# Reading an Interface Through Substitution: A Nanobody on an Acyl-CoA Thioesterase

The target is an acyl-CoA thioesterase from the Terrabacteria group, a member of an enzyme class that splits acyl-CoA into free fatty acid and coenzyme A. Every structure and every ranking below is a computed prediction; nothing here was measured in an assay.

Target sequence: MEMEKRKVSDSIVETVHMVRPQHLNASDRLFGGALMQWIDEVAGMVAKRHTRRNVITASVDSLSFLRGAYVKDTVVIIGKVTYVGNTSMEVKVDTYVEALSGERTPINHAYFTMVALDKNDRPVRVPRLELETEEEKEEWDKGEKRRELRMMRKEEGL

The binder is a nanobody of 125 residues, numbered sequentially along the chain shown.

Starting design: EVQLQASGGGFVQPGGSLRLSCAASGYAFFYIVRGWFRQAPGKEREFVSAIYLGSSGNTYYADSVKGRFTISRDNSKNTVYLQMNSLRAEDTATYYCAPSNNLLIYGDPDAYDYWGQGTQVTVSS

Predicted structure:
Amino acid sequence: MEMEKRKVSDSIVETVHMVRPQHLNASDRLFGGALMQWIDEVAGMVAKRHTRRNVITASVDSLSFLRGAYVKDTVVIIGKVTYVGNTSMEVKVDTYVEALSGERTPINHAYFTMVALDKNDRPVRVPRLELETEEEKEEWDKGEKRRELRMMRKEEGL
Amino acid sequence: EVQLQASGGGFVQPGGSLRLSCAASGYAFFYIVRGWFRQAPGKEREFVSAIYLGSSGNTYYADSVKGRFTISRDNSKNTVYLQMNSLRAEDTATYYCAPSNNLLIYGDPDAYDYWGQGTQVTVSS
Repeated sequence: MEMEKRKVSDSIVETVHMVRPQHLNASDRLFGGALMQWIDEVAGMVAKRHTRRNVITASVDSLSFLRGAYVKDTVVIIGKVTYVGNTSMEVKVDTYVEALSGERTPINHAYFTMVALDKNDRPVRVPRLELETEEEKEEWDKGEKRRELRMMRKEEGL
Repeated sequence: EVQLQASGGGFVQPGGSLRLSCAASGYAFFYIVRGWFRQAPGKEREFVSAIYLGSSGNTYYADSVKGRFTISRDNSKNTVYLQMNSLRAEDTATYYCAPSNNLLIYGDPDAYDYWGQGTQVTVSS
């Protein structure tokens, strides 16, 4: 069966959150648990748009938390597919605080490995990724490398 | 920069209950899995329970504890709990919590990046 091919732009998700009191830790900062849930939801939405399937998060390659966020901050979270394997895909999720000027300051970058599931919760082949820009081609090459490293670690330690 | 503190251990009679806590600080909250392991003297660390910290909140248990132990979370406190009911002598061990970013192998100690000090659970002889 010929697999569908989808553009990176077909599955991009952007969400915007206002930091509210219930999102704050004891130091009046956005707690990492709330932020991680928002980031995970974006990764899931991107993967669902790419595959039109239920998905699960298999692993995350996270960067260090760069900056905090505070009550009334506007947090912008942007996800896009960077690489696809057979039944898996990598979703890059970038997180920013947006100032009133519209300037965005990065606060987190993460790469999610998502797996598509069929009706029996078994891994299923995902659509191929159509690359349109040089940036997308570069992200693909880096994503392929990240996947190779993950597979090596799985074989060695698993 | 990643700190996990396990607490809540103690002495208990068979059939009793304890609640363990695993509080995270630093960058531990960037991990998607929190796992509980235990180690009795002279034995290897063994998997007890794990929880996915993302939106689904899926939980996982070793067969030996299923139905008796319940893992839960309070994301506002970056804390994971292990409610241990119907305790048995074989549950006596040092209990450790650890973080991971690999859900596929949540039962393997090698999937976990950092280990804190454990908390001792002793079910009376």

In its modelled pose, the starting design uses all three of its loops. In CDR1, the binder's Y27, F29 and F30 gather around the target's F65, while I32 sits against the target's M36, S59 and V60. In CDR2, Y52 hydrogen-bonds to the target's D40 and T57, and S55 bonds to D40 through both its backbone and its side chain. In CDR3, N101 and L103 pair backbone to backbone with the target's V60 and A58, and L104 rests on A58. The framework residue S76 lies against the target's F31. This design is the first incumbent, the running best against which each variant is compared.

## 1. F30W, L53Y, G54S

This variant combines F30W in CDR1 with L53Y and G54S in CDR2. It ranks level with the incumbent, so the starting design stays in place. W30 gives up the target's F65 for M36 while keeping N108. S54 now hydrogen-bonds to the target's D40, which G54 only grazed, and position 53 has no lasting contact before or after. One large aromatic replaces another at position 30, so gains and losses may simply cancel.

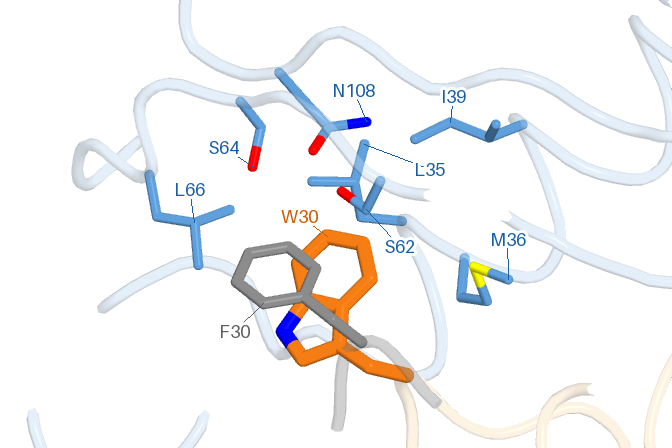
Close-up of F30W near the target's M36, L66 and N108, with the old side chain in gray, the new one in orange and the target's residues in blue. Only one of the repeated predictions is pictured each time, with dashes for its possible hydrogen bonds; the text follows the consensus of the predictions, so the two can differ.

## 2. Y52F, I105R

Here Y52F in CDR2 is paired with I105R in CDR3. The variant is predicted to improve binding and becomes the new incumbent. Y52 hydrogen-bonded to the target's D40 and T57; F52 cannot, yet it stays against T57 and now lies against D40 as well. R105 adds no more than a light touch on the target's L158. One inference is that a plain aromatic ring suits this spot without a hydroxyl to satisfy, though I105R came along and its share is unknown.

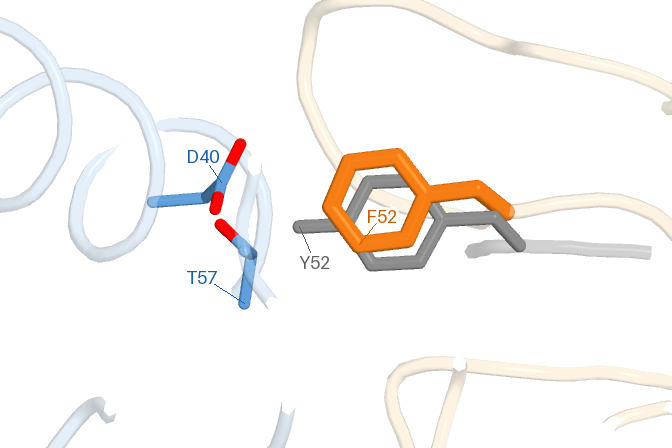
Close-up of Y52F beside the target's D40 and T57.

## 3. F52L, G54A, R105H

Two CDR2 substitutions, F52L and G54A, join R105H in CDR3. The variant ranks far worse, and the incumbent is kept. In the incumbent, F52 covers the target's D40 and T57, G54 skims Q37 and D40, and R105 grazes L158. For the variant the model finds no placement it trusts, so no new contacts can be read. Leucine lacks the flat aromatic face of phenylalanine, which may matter at position 52, but the three changes cannot be separated.

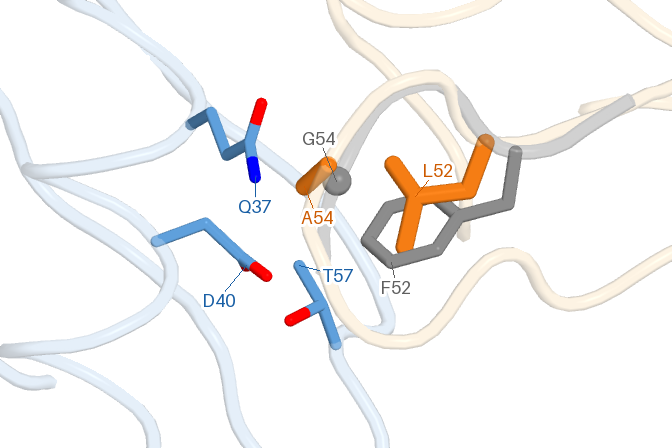
Close-up of F52L and G54A near the target's Q37, D40 and T57.

## 4. F30Y, F52G

F30Y in CDR1 comes with F52G in CDR2. Together they come out behind in the prediction, and the incumbent holds. F30 had nestled among the target's G32, L35, M36, L63 and F65; Y30 keeps only G32 and F65. G52 has no side chain to offer, so the cover over the target's D40 and T57 disappears. The whole pose also shifts, and the binder's I32 loses M36. Losing the ring at position 52 is a likely contributor, though not an isolated one.

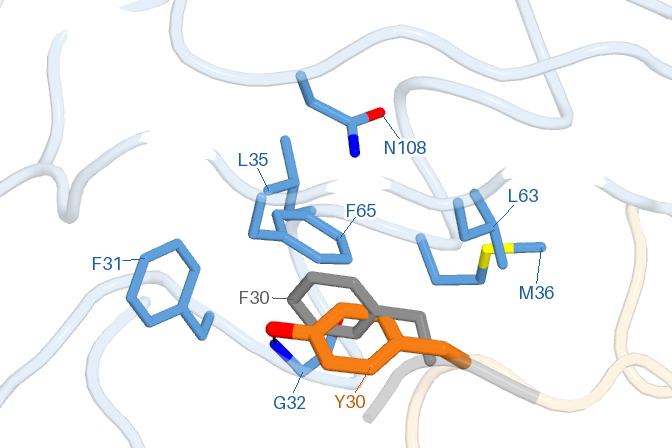
Close-up of F30Y near the target's G32, M36, L63 and F65.

## 5. F30M, G57A

This variant carries F30M in CDR1 and G57A in CDR2. It outperforms the incumbent in silico and takes its place. The contacts do not readily explain why. M30 merely brushes the target's M36, S62 and N108, where F30 was well packed, and position 57 has no steady contact with either residue. The one visible gain is elsewhere: the binder's S55, already bonded to the target's D40, now also lies against it. Methionine is at least still apolar, in keeping with a greasy neighborhood.

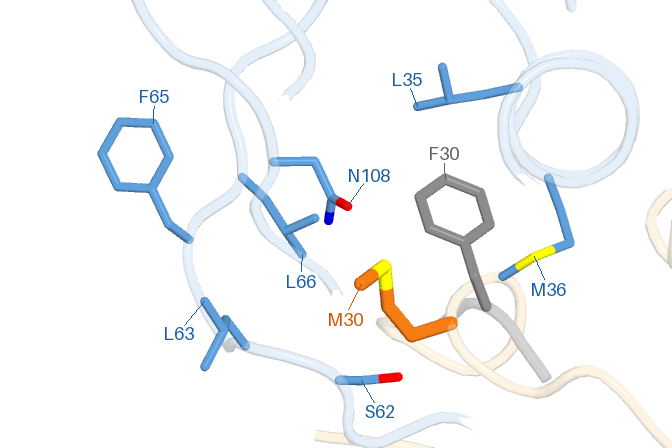
Close-up of F30M near the target's M36, S62, L63 and N108.

## 6. Y27R, F52Y

Y27R places a charge in CDR1, while F52Y restores the original tyrosine in CDR2. The variant ranks worse, and the incumbent remains. Y52 recovers its hydrogen bonds to the target's D40 and T57 and still rests on both, while F29 gains F65 and the framework's N75 bonds to Q37. Against this, R27 loses the hold that Y27 had on the target's L66. A charged arginine is a poor match for a leucine, which may outweigh the gains, but the return of Y52 could also contribute.

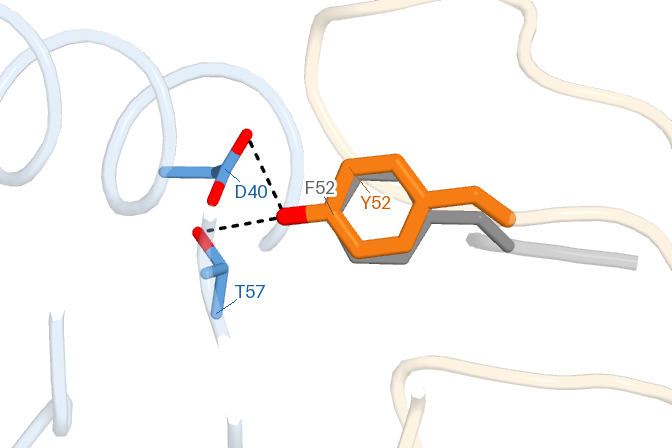
Close-up of F52Y beside the target's D40 and T57.

## 7. L53K, G54S

Neighboring CDR2 residues change together: L53K and G54S. Binding is predicted to be strongly impaired, and the incumbent stands. Beforehand, L53 skims the target's M36 and Q37, and G54 skims Q37 and D40; afterwards the model settles on no reliable pose. G54S was tolerated earlier, in a different background and company, so suspicion leans toward K53, whose charge would sit poorly beside M36. That remains an inference, not an isolated effect.

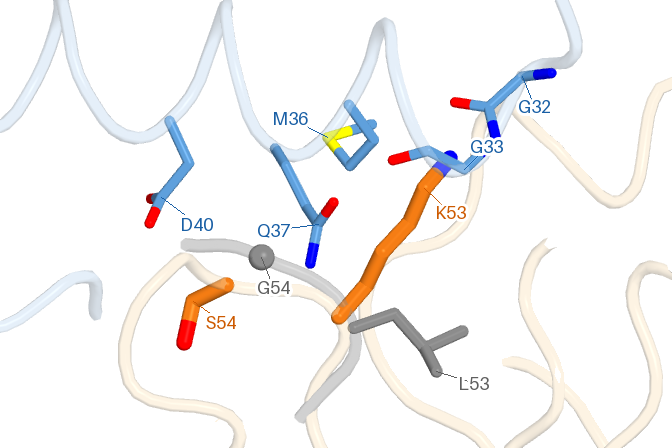
Close-up of L53K and G54S, laid onto the earlier design's pose, near the target's M36, Q37 and D40.

## 8. L53V, D110E

L53V shortens a side chain in CDR2, and D110E lengthens one in CDR3. This variant underperforms the incumbent in silico and is set aside. V53 still grazes the target's Q37 but no longer reaches M36. E110 keeps its faint touch on G157 and loses the one on L158. Both changes are chemically mild and both contacts were marginal, so the smaller reach of valine is only a tentative explanation.

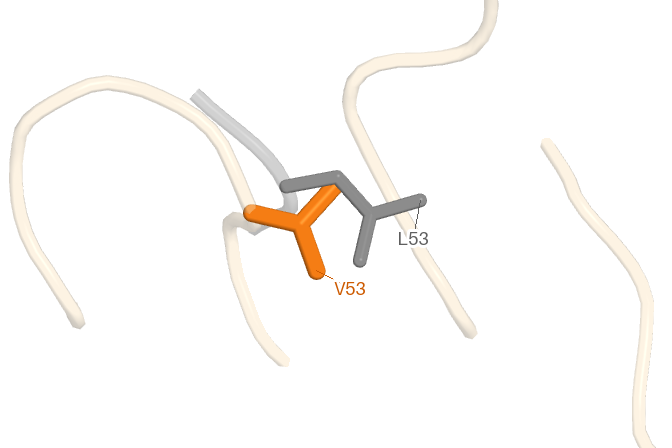
Close-up of L53V, with no target residue near enough to be drawn.

## 9. F52H, L53M, D110S

The substitutions are F52H and L53M in CDR2 and D110S in CDR3. The variant ranks far worse, leaving the incumbent unchanged. F52 had covered the target's D40 and T57, with L53 and D110 giving only peripheral touches, and the model now offers no dependable pose. Histidine is aromatic but more polar than phenylalanine, so it may cover this site less well. With three changes at once, the blame cannot be assigned.

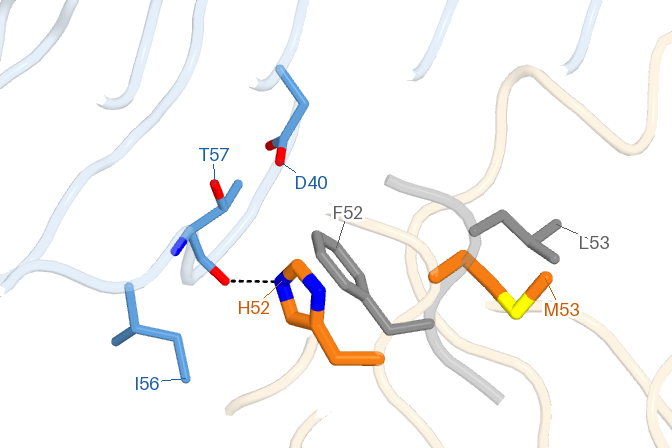
Close-up of F52H and L53M near the target's D40, I56 and T57.

## 10. F52L, G54D

F52L returns, this time with G54D, both in CDR2. The result falls far behind in the prediction, and the incumbent is retained. The contacts of F52 with the target's D40 and T57, and the light touch of G54 on Q37 and D40, give way to a pose the model cannot settle. An aspartate at position 54 would bring negative charge toward the target's own acid, D40, a likely source of repulsion. F52L may add to the damage.

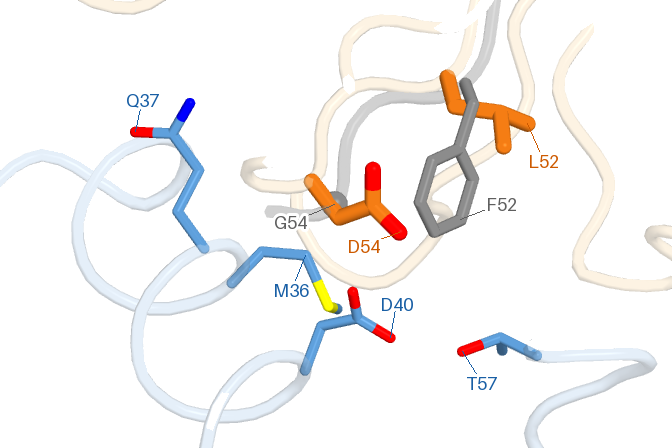
Close-up of F52L and G54D, laid onto the earlier design's pose, near the target's M36, Q37, D40 and T57.

## 11. G54R, R105N

G54R adds a long, charged side chain to CDR2, while R105N removes one from CDR3. Binding is predicted to be greatly impaired, and the incumbent is kept. G54 sits lightly by the target's Q37 and D40, and R105 has no steady partner in this incumbent. No trustworthy pose emerges for the variant. Arginine's charge should suit D40, so its bulk is the likelier problem where glycine had fitted closely.

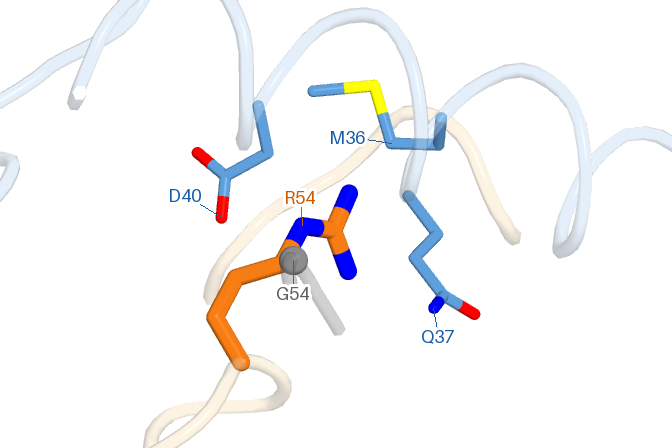
Close-up of G54R near the target's M36, Q37 and D40.

## 12. F52D, L103V

F52D in CDR2 is tested with L103V in CDR3. The variant ranks far worse, and the incumbent survives. Here the pose can be read. V103 keeps its backbone pairing with the target's A58 and adds side-chain contact with T57 and A58. D52, however, holds nothing steadily, S55 no longer lies against D40, and I32 leaves S59. An acid placed close to the target's D40 probably meets repulsion as well as forfeiting the cover of the ring.

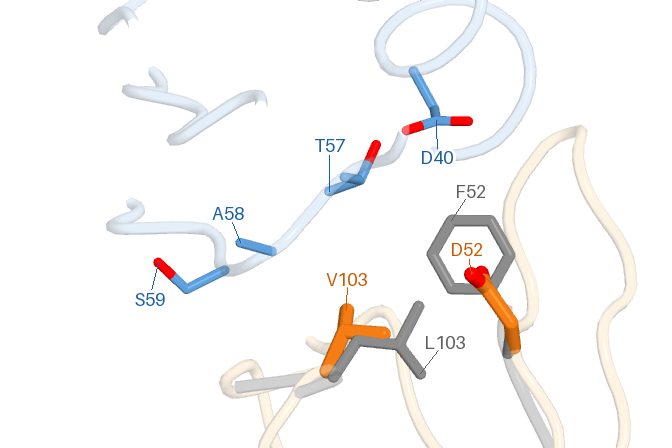
Close-up of F52D and L103V near the target's D40, T57, A58 and S59.

## 13. Y27V, N102E, L103V

Y27V in CDR1 is joined by N102E and L103V in CDR3. This variant ranks far better and becomes the new incumbent. V27 abandons the target's L66, but V103 again rests on T57 and A58 while keeping its backbone bond to A58. E102 still grazes A58 and S59 and now also touches K154, where opposite charges should attract. I32 trades S59 for D40 and F112. The gain belongs to the set, although L103V now looks an unlikely cause of the previous variant's failure.

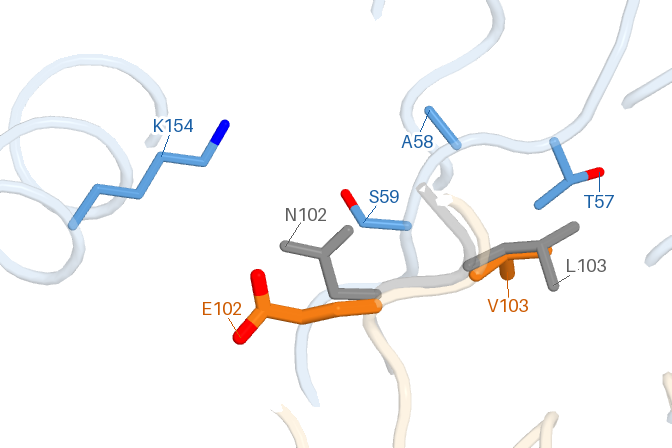
Close-up of N102E and L103V near the target's T57, A58, S59 and K154.

## 14. A28L, I32T, L104W

CDR1 receives A28L and I32T, and CDR3 receives L104W. The variant comes out far behind in the prediction, so the incumbent stays. I32 had been lodged among the target's M36, D40, V60 and F112, and L104 had both rested on A58 and bonded to it through the backbone; A28 had no steady contact. No convincing pose replaces these. Threonine is smaller and more polar than isoleucine, and tryptophan far bulkier than leucine, so either could disrupt the fit.

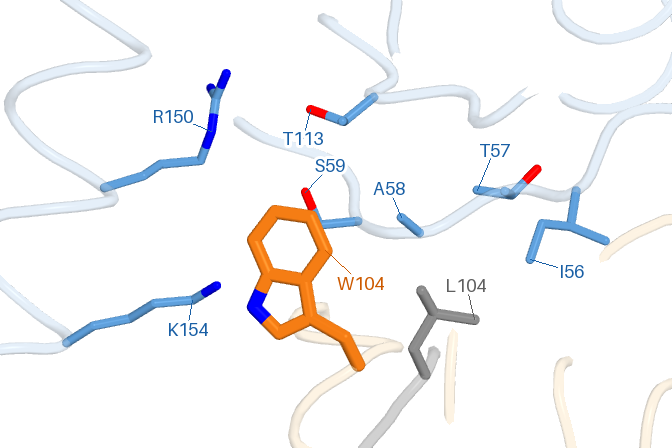
Close-up of L104W near the target's T57, A58, S59 and K154.

## 15. F29Y, G54R

F29Y in CDR1 accompanies a second appearance of G54R in CDR2. The variant ranks far worse, and the incumbent is not displaced. F29 has no steady partner in the incumbent, while G54 lies lightly against the target's M36, Q37 and D40. Once more the model reaches no firm pose. Since G54R recurs with a different companion and a similar result, its bulk is the more plausible cause, though F29Y is not cleared.

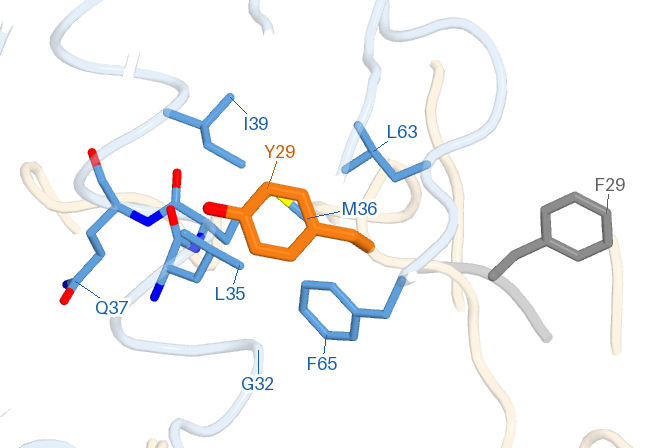
Close-up of F29Y, laid onto the earlier design's pose, near the target's L35, M36, L63 and F65.

## The final design

The overall best is the variant carrying Y27V, N102E and L103V on top of the earlier Y52F, I105R, F30M and G57A. It ranks far better than the starting design, and its modelled interface is confident.

Final design: EVQLQASGGGFVQPGGSLRLSCAASGVAFMYIVRGWFRQAPGKEREFVSAIFLGSSANTYYADSVKGRFTISRDNSKNTVYLQMNSLRAEDTATYYCAPSNEVLRYGDPDAYDYWGQGTQVTVSS

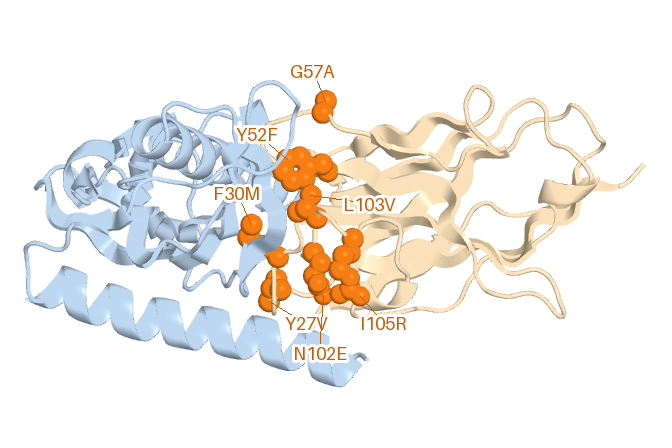
The whole final complex, with the target in pale blue, the binder in pale orange and the side chains that differ from the start as orange spheres.

## What this target wants from a binder

The predictions favor a binder that covers the target's D40 and T57, fills the apolar pocket beside them and pairs with the strand holding A58 and V60.

Position 52 carries the clearest lesson. It favors an aromatic side chain, with phenylalanine in the best design and tyrosine workable at the start. Leucine, histidine, glycine and aspartate all appear only in variants that rank worse, and an acid so near D40 is especially doubtful. Beside it, S55 anchors to D40 and was never varied, so it is best left alone.

Position 54 favors glycine. Serine was neutral once and part of a failure once; alanine, aspartate and arginine appear only in failures, always with companions. Large or acidic side chains are best avoided. At position 53, leucine remains the safest choice, though its contacts are slight.

Position 32 favors a compact, apolar side chain such as isoleucine, which sits among M36, D40, V60 and F112. In CDR3, the backbone pairing of N101, V103 and L104 deserves protection, with valine at 103 and leucine at 104 resting on the strand. Glutamate at 102 is a reasonable partner for K154.

The rim of CDR1 is less certain. Methionine at 30 and valine at 27 both belong to the best design despite making little contact, and arginine at 27 appears only in a weaker variant. The framework can help too: R73 and N75 reach the target's Q37, and N75 also meets G33, so a sound pose there is worth preserving.